Mutations in a minibinder against a pentapeptide repeat protein

The starting design was a 73-residue minibinder modelled against loops near the C-terminal end of the target sequence, taken from a pentapeptide repeat-containing protein of Anaerotruncus colihominis. None of these binders was made or assayed, and all structures and effects on binding are predictions.

Target sequence: MNILDILDKHAAWLRGEPEGVKADLTGANLTGADLTGANLSGANLSKANLSGANLSGANLSGANLSKANLSGANLTGAHLSKADLSKADLSEANLSWA

Starting design: DDPYPYVLRIYDAEDGELLAEARLSEKRADENAASLARSESNERSATADELASDPNAVAVFESDDFVFVIYRQ

Co-folded model of the target and the binder:
Amino acid sequence: MNILDILDKHAAWLRGEPEGVKADLTGANLTGADLTGANLSGANLSKANLSGANLSGANLSGANLSKANLSGANLTGAHLSKADLSKADLSEANLSWA
Amino acid sequence: DDPYPYVLRIYDAEDGELLAEARLSEKRADENAASLARSESNERSATADELASDPNAVAVFESDDFVFVIYRQ
């Protein structure tokens, strides 16, 4: 999986460009990934393993995080407005945002 | 001697649906409670008010479209 390529195409999709592809990271193994500041707005992350991932400052607005493993993830400053967190595991996640 | 004596529950602020549940150490519960208190709006939904009436709720915060409730087990 090339996460940078996925994110690049996702950004194009958010801009409405014809080559854009909405990020589909369903069930992806993103354990410990550095996703600091990533724009994942509207992305499909259902069932993804994000345990220990760094999502600080990430835009997760409207993202599908249902059943995702976010245990120990760093979500400081992340934007979660309208995200689907149904059945996600947030044990020990860092939710420090101001 | 439970290393995770707190439970965080996340509810939909509009309809009160329980969305997620997590176990927290005392340190993480304190850190998350302090942060959520800083980001909480000065206006609460009816969902947050109802959940705050639970005597087992240690802390209740509303942020974004969610109500966060921390309980001690």
């Amino acid at each position: 999986m090339n996460i940078l390529d996925i994110l690049d195409k996702h950004a194009a999709w958010l801009r409405g460009e014809p080559e854009g592809v909405k990020a589909d990271l369903t069930g992806a193994n993103l354990t410990g990934a550095d996703l600091t500041g990533a724009n994942l707005s509207g992305a499909n992350l259902s069932k993804a393993n994000l345990s220990g991932a760094n999502l600080s400052g990430a835009n997760l607005s409207g993202a599908n995080l249902s059943k995702a493993n976010l245990s120990g993830a760093n979500l400081t400053g992340a934007h979660l407005s309208k995200a689907d967190l149904s059945k996600a595991d947030l044990s020990e996640a860092n939710l420090s945002w101001a | 001697d439970d290393p995770y004596p707190y439970v965080l529950r996340i509810y939909d602020a509009e309809d009160g649906e329980l969305l997620a549940e997590a176990r927290l150490s005392e340190k993480r519960a304190d850190e998350n409670a302090a942060s959520l208190a800083r980001s909480e709006s000065n206006e609460r939904s009816a969902t947050a008010d109802e959940l705050a009436s639970d005597p087992n709720a240690v802390a209740v915060f509303e942020s974004d479209d969610f109500v966060f409730v921390i309980y001690r087990q």

The binder's second strand ran alongside the target, with Leu19 and Arg23 forming backbone hydrogen bonds to target Lys87 and Glu92. From its first helix, Arg28, Asn32, Ser35 and Leu36 met the target between Glu92 and Trp97. On its fourth strand, Phe66 rested against target Leu80 and Leu85, and Phe68 against Trp97. Each mutant was built on and compared with the baseline, the best design up to that point.

The mutant with R23K and R28Q scored below the starting design and could not be placed reliably on the target. Binder Arg28 had lain along target Glu92 to Asn94 and hydrogen-bonded to the Glu92 backbone, whereas Arg23 had bonded only through its own backbone. The shorter, neutral glutamine was therefore the likelier cause.

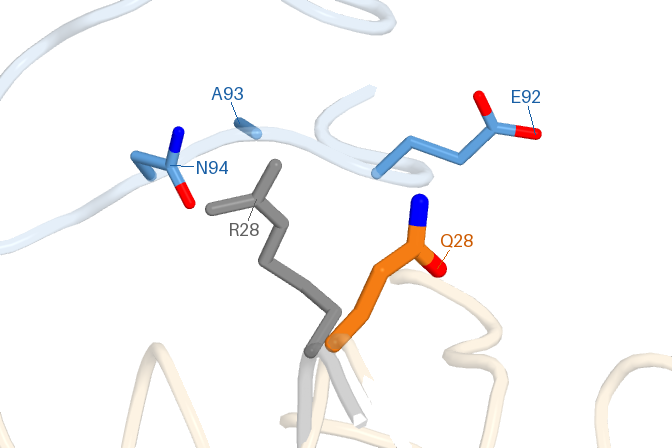
R28Q beside target Glu92, Ala93 and Asn94, with the old side chain gray, the new one orange and target residues blue. Here and below, any dashes link polar atoms that lie close in one sampled model; a bond that most other predictions lack is treated as absent in the text.

T47D with F66Y was predicted to be tolerated, leaving the baseline unchanged. Binder Tyr66 kept both leucine contacts and added hydrogen bonds to the backbone of target Leu80 and Ala83, while binder Asp64 lost its packing against target Ser81. Position 47, in the second helix, made no lasting contact in either form.

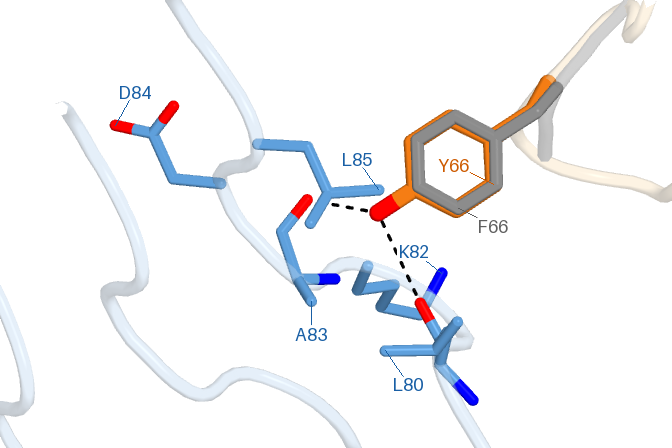
F66Y with target Leu80, Ala83 and Leu85.

R23K and S35G together were expected to help, and this mutant became the baseline. Binder Lys23 preserved the backbone bonds to target Ser91 and Glu92. Ser35 had contacted target Ser96 and bonded to the Trp97 backbone, whereas glycine only grazed them. Removing the side chain may have let the helix sit more comfortably, although the contacts showed no clear gain.

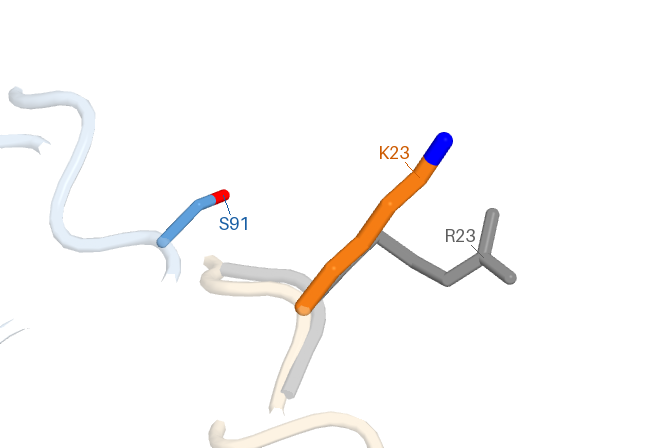
R23K near target Ser91.

Combining L36V and D64E made little predicted difference, and neither was kept. Binder Val36 gave up leucine's faint contact with target Leu95 and Trp97, while the longer Glu64 side chain settled against target Ser81. Binder Ile10, Ser39 and Phe68 also gained packing, with no net benefit.

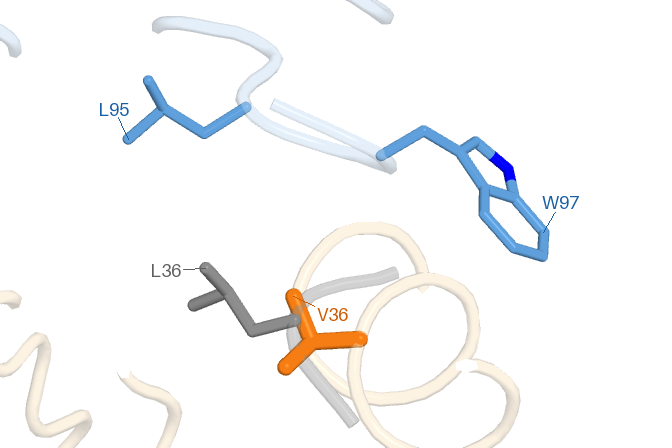
L36V with target Leu95 and Trp97.

A20Q with R28K was predicted to be damaging. On the second strand, Gln20 bonded to the backbone of target Leu85 and Ala88, but binder Leu19 and Lys23 lost their bonds to target Lys87 and Ser91. In the helix, Lys28 retained only packing against target Glu92, and Asn32 lost its packing against target Leu95. Glutamine may have displaced the strand, and lysine may have been a poor substitute for arginine's broad guanidinium group.

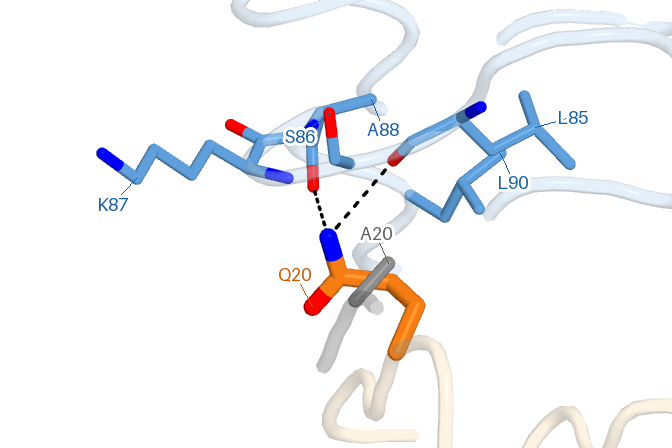
A20Q among target Leu85, Lys87, Ala88 and Leu90.

The mutant carrying N32T and D64H scored below the baseline and had no dependable binding arrangement. Binder Asn32 had hydrogen-bonded to the backbone of target Ala93 and Leu95, a role that suits an amide and that threonine may be too short to fill. Asp64 had only brushed target Ser81, making its replacement the less likely cause.

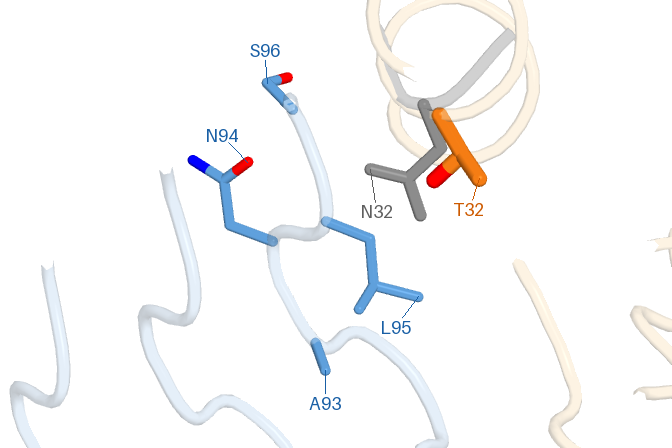
N32T facing target Ala93 to Ser96.

K23R with R38F scored about level with the baseline and was not carried forward. Restoring arginine at binder position 23 left its backbone bonds intact. In the first helix, Phe38 lay against target Trp97, which Arg38 had scarcely reached, but the aromatic contact brought no evident advantage.

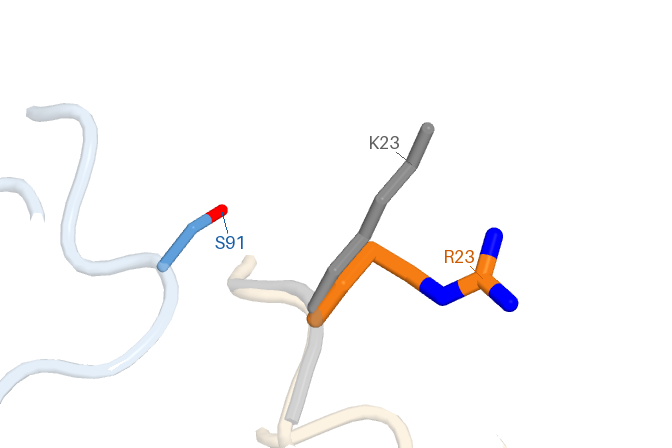
K23R near target Ser91.

Together, E31Y and N32H were expected to hurt severely, and no reliable complex emerged. Binder Glu31 had been in marginal contact with target Ser96, while Asn32 had bonded to the target backbone. Losing that amide again was a plausible cause, perhaps compounded by crowding from adjacent rings on the helix.

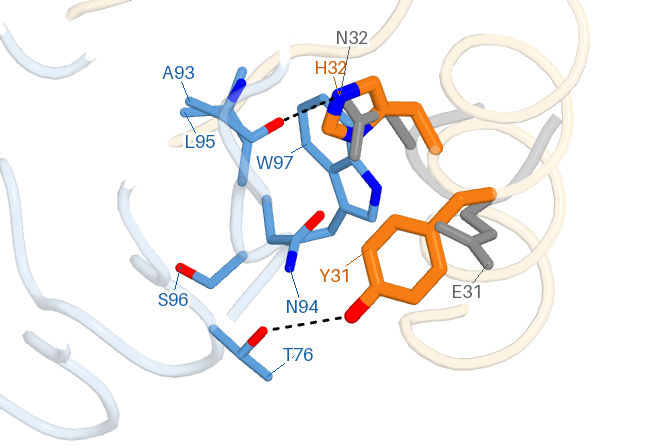
N32H and E31Y with target Thr76 and Ala93 to Trp97.

F66K alone was predicted to be tolerated, and the baseline stood. Binder Lys66 lost the packing against target Leu80 but kept that against Leu85, and it hydrogen-bonded to the backbone of Leu80 and Ala83. Its hydrocarbon stem and terminal amine apparently made up for the missing ring.

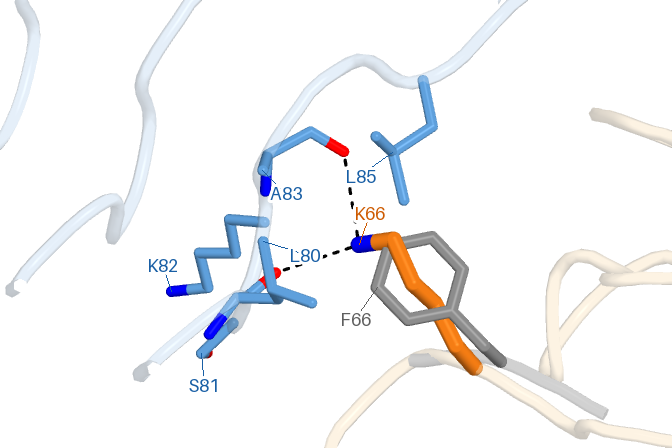
F66K with target Leu80, Ala83 and Leu85.

Pairing L19F with K23R gave a mutant that scored below the baseline. Both second-strand positions kept their backbone bonds, Phe19 to target Lys87 and Arg23 to target Ser91 and Glu92, so the contacts did not explain the decline.

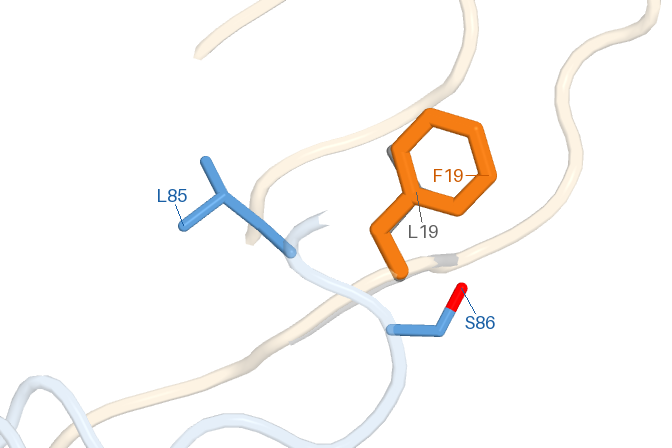
L19F beside target Leu85 and Ser86.

E21R with F68Y was predicted to be advantageous, and both entered the baseline. Binder Arg21, like the glutamate, only skimmed target Ala88 to Leu90, but reversing the charge near target Asp89 may have been favorable. Tyr68 lightly touched target Leu95, where the baseline's Phe68 had no steady contact. Binder Ser39 also gained packing against target Trp97 and a bond to the Ala98 backbone. Neither mutation could be credited separately.

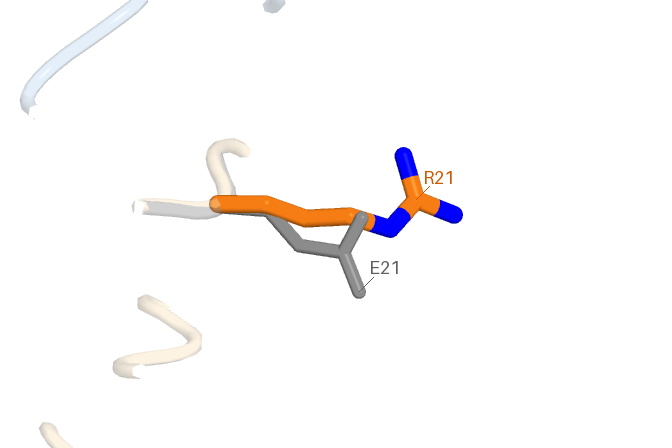
E21R, with no target residue close enough to be drawn.

The single mutation A22G scored above the baseline and was adopted. Binder Ala22 had pressed against target Leu90, whereas glycine made only light contact there. In exchange, binder Ile10 on the first strand reached Leu90, and Ala20 met target Ala88. Removing the methyl group probably allowed the sheet to fit more closely.

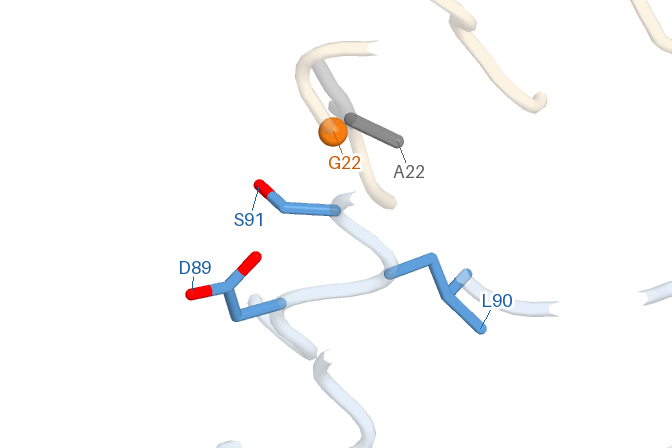
A22G opposite target Asp89, Leu90 and Ser91.

G35S with S39I was expected to hurt. By this stage binder Gly35 shared a backbone-to-backbone hydrogen bond with target Trp97. Serine also bonded to the Trp97 backbone and contacted Ser96, but Ile39 lost the contacts of Ser39 with target Trp97 and Ala98. Binder Arg28, Glu31 and Asp65 lost contacts too, although Leu8 reached target Leu95. The added bulk may have shifted the helix.

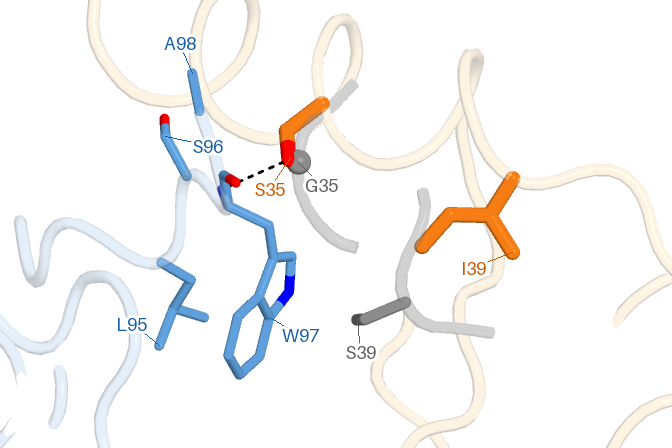
G35S and S39I with target Leu95 to Ala98.

The combination of R28F and F66H was predicted to be damaging. Binder Phe28 still met target Glu92 and Asn94 but no longer Ala93, and His66 kept target Leu80 but lost Leu85. Packing thinned in separate parts of the interface, and either loss could have mattered.

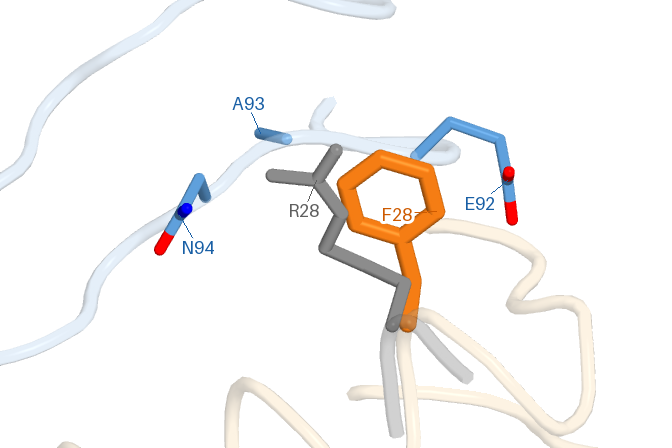
R28F beside target Glu92, Ala93 and Asn94.

With L19F and L24M, the design scored below the baseline. Binder Phe19 kept its backbone bond and added packing against target Leu85, while Met24, like leucine, hardly touched the target. These contacts offered no explanation, though a second decline involving L19F cast suspicion on the larger ring.

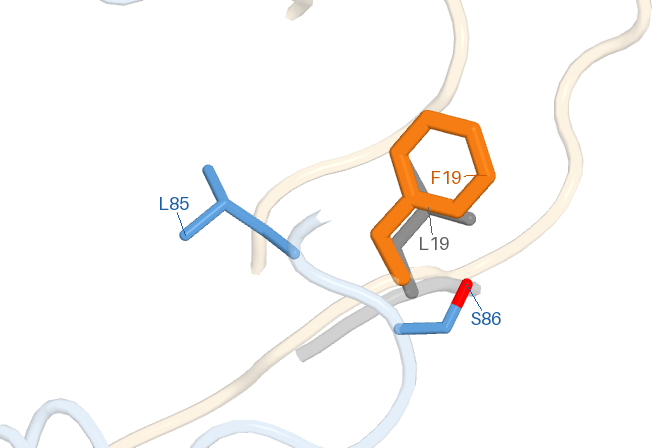
L19F near target Leu85 and Ser86.

D2P with S63I was expected to help, and the mutant replaced the baseline. Binder position 2, in a loop, had no steady target contact before or after. On the third strand, Ile63 gave up serine's hydrogen bond to the target Ala98 backbone. Binder Ile10 gained packing against target Leu85, while Asp65 lost it against target Ser81. The contacts left the gain unclear, but proline may have stiffened the terminus, and isoleucine generally suits strands.

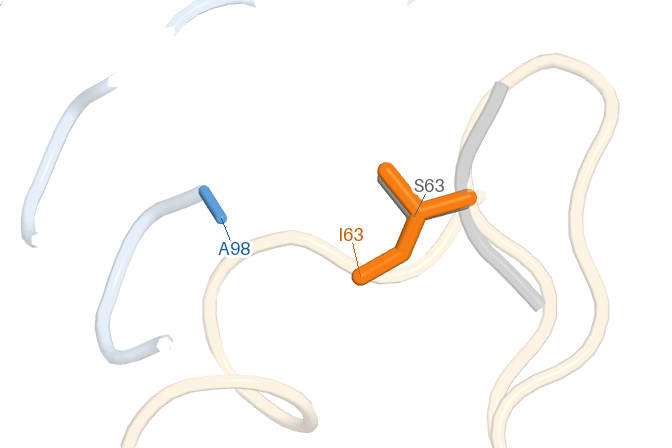
S63I near target Ala98.

K27E and S39A were predicted to be neutral as a pair and were not retained. Binder position 27 in the first helix stayed out of steady contact, and Ala39 rested on target Trp97. Binder Asp65 regained target Ser81, while Glu31 and Gly35 lost their backbone bonds to target Ser96 and Trp97, changes that may have offset one another.

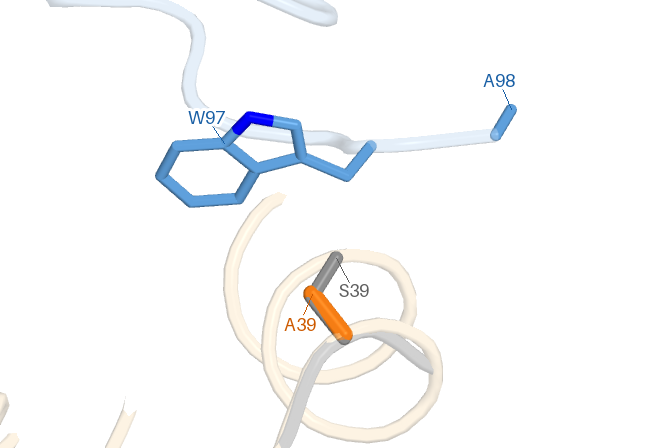
S39A with target Trp97 and Ala98.

The mutant with N42G and A59G scored about the same as the baseline, which remained in place. Neither the loop position 42 nor the third-strand position 59 engaged the target. Binder Glu31 and Gly35 again lost their backbone bonds, Ile10 lost target Leu85 and Asp65 regained target Ser81, suggesting some latitude in these contacts.

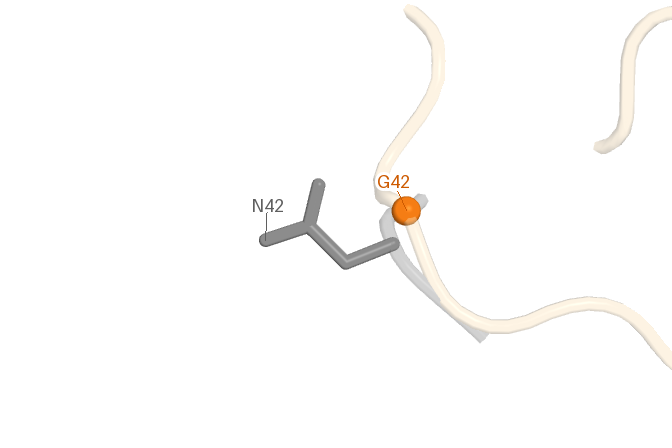
N42G, with no target residue near enough to be shown.

A20R with G35A was predicted to be severely damaging, and the binder could not be positioned with confidence. Binder Ala20 had fitted against target Leu85 and Ala88, and Gly35 had bonded to the target Trp97 backbone. Both mutations enlarged small residues lying close to the target, so crowding at either site was plausible.

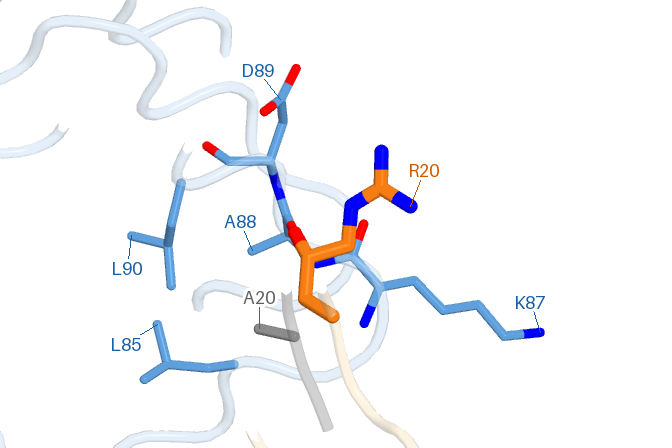
A20R among target Leu85, Ala88, Asp89 and Leu90.

The best design carried D2P, E21R, A22G, R23K, S35G, S63I and F68Y. It scored far above the starting design, and its interface was predicted with confidence.

Final design: DPPYPYVLRIYDAEDGELLARGKLSEKRADENAAGLARSESNERSATADELASDPNAVAVFEIDDFVYVIYRQ

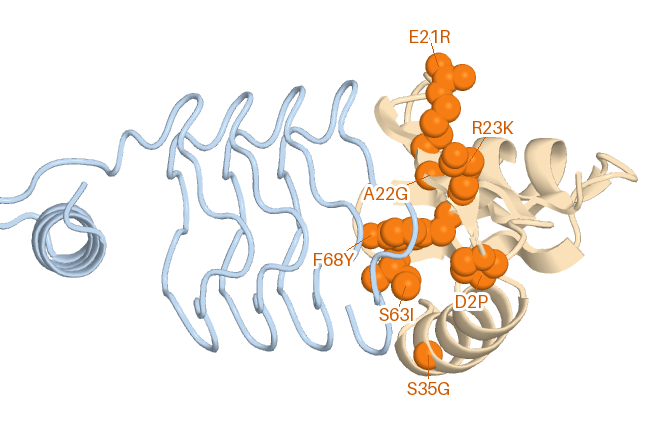
The final complex, with the target pale blue, the binder pale orange and side chains that differ from the start as orange spheres.

Overall, the predictions favored a binder that lay close to the target's exposed backbone. Binder positions 19, 21 and 23 paired through their own backbones with target Lys87, Leu90 and Glu92, with Tyr4 and Ser25 also holding Glu92. Small residues were favored in between: alanine at 20 and glycine at 22, the latter being the only gain isolated by a single mutation. On the helix, the predictions favored the long Arg28 across target Glu92 to Asn94, the Asn32 amide against the target backbone, and glycine at 35 beside target Trp97. Binder Ile10, Phe66 and Tyr68 covered the target's leucines, although position 66 also accepted tyrosine or lysine.

The changes to avoid, as inferred from paired mutations, were enlarging binder positions 20 or 35, replacing Arg28 or Asn32, and placing phenylalanine at 19. Added contacts alone did not ensure better predicted binding, and the predictions favored keeping the close fit of strand and helix.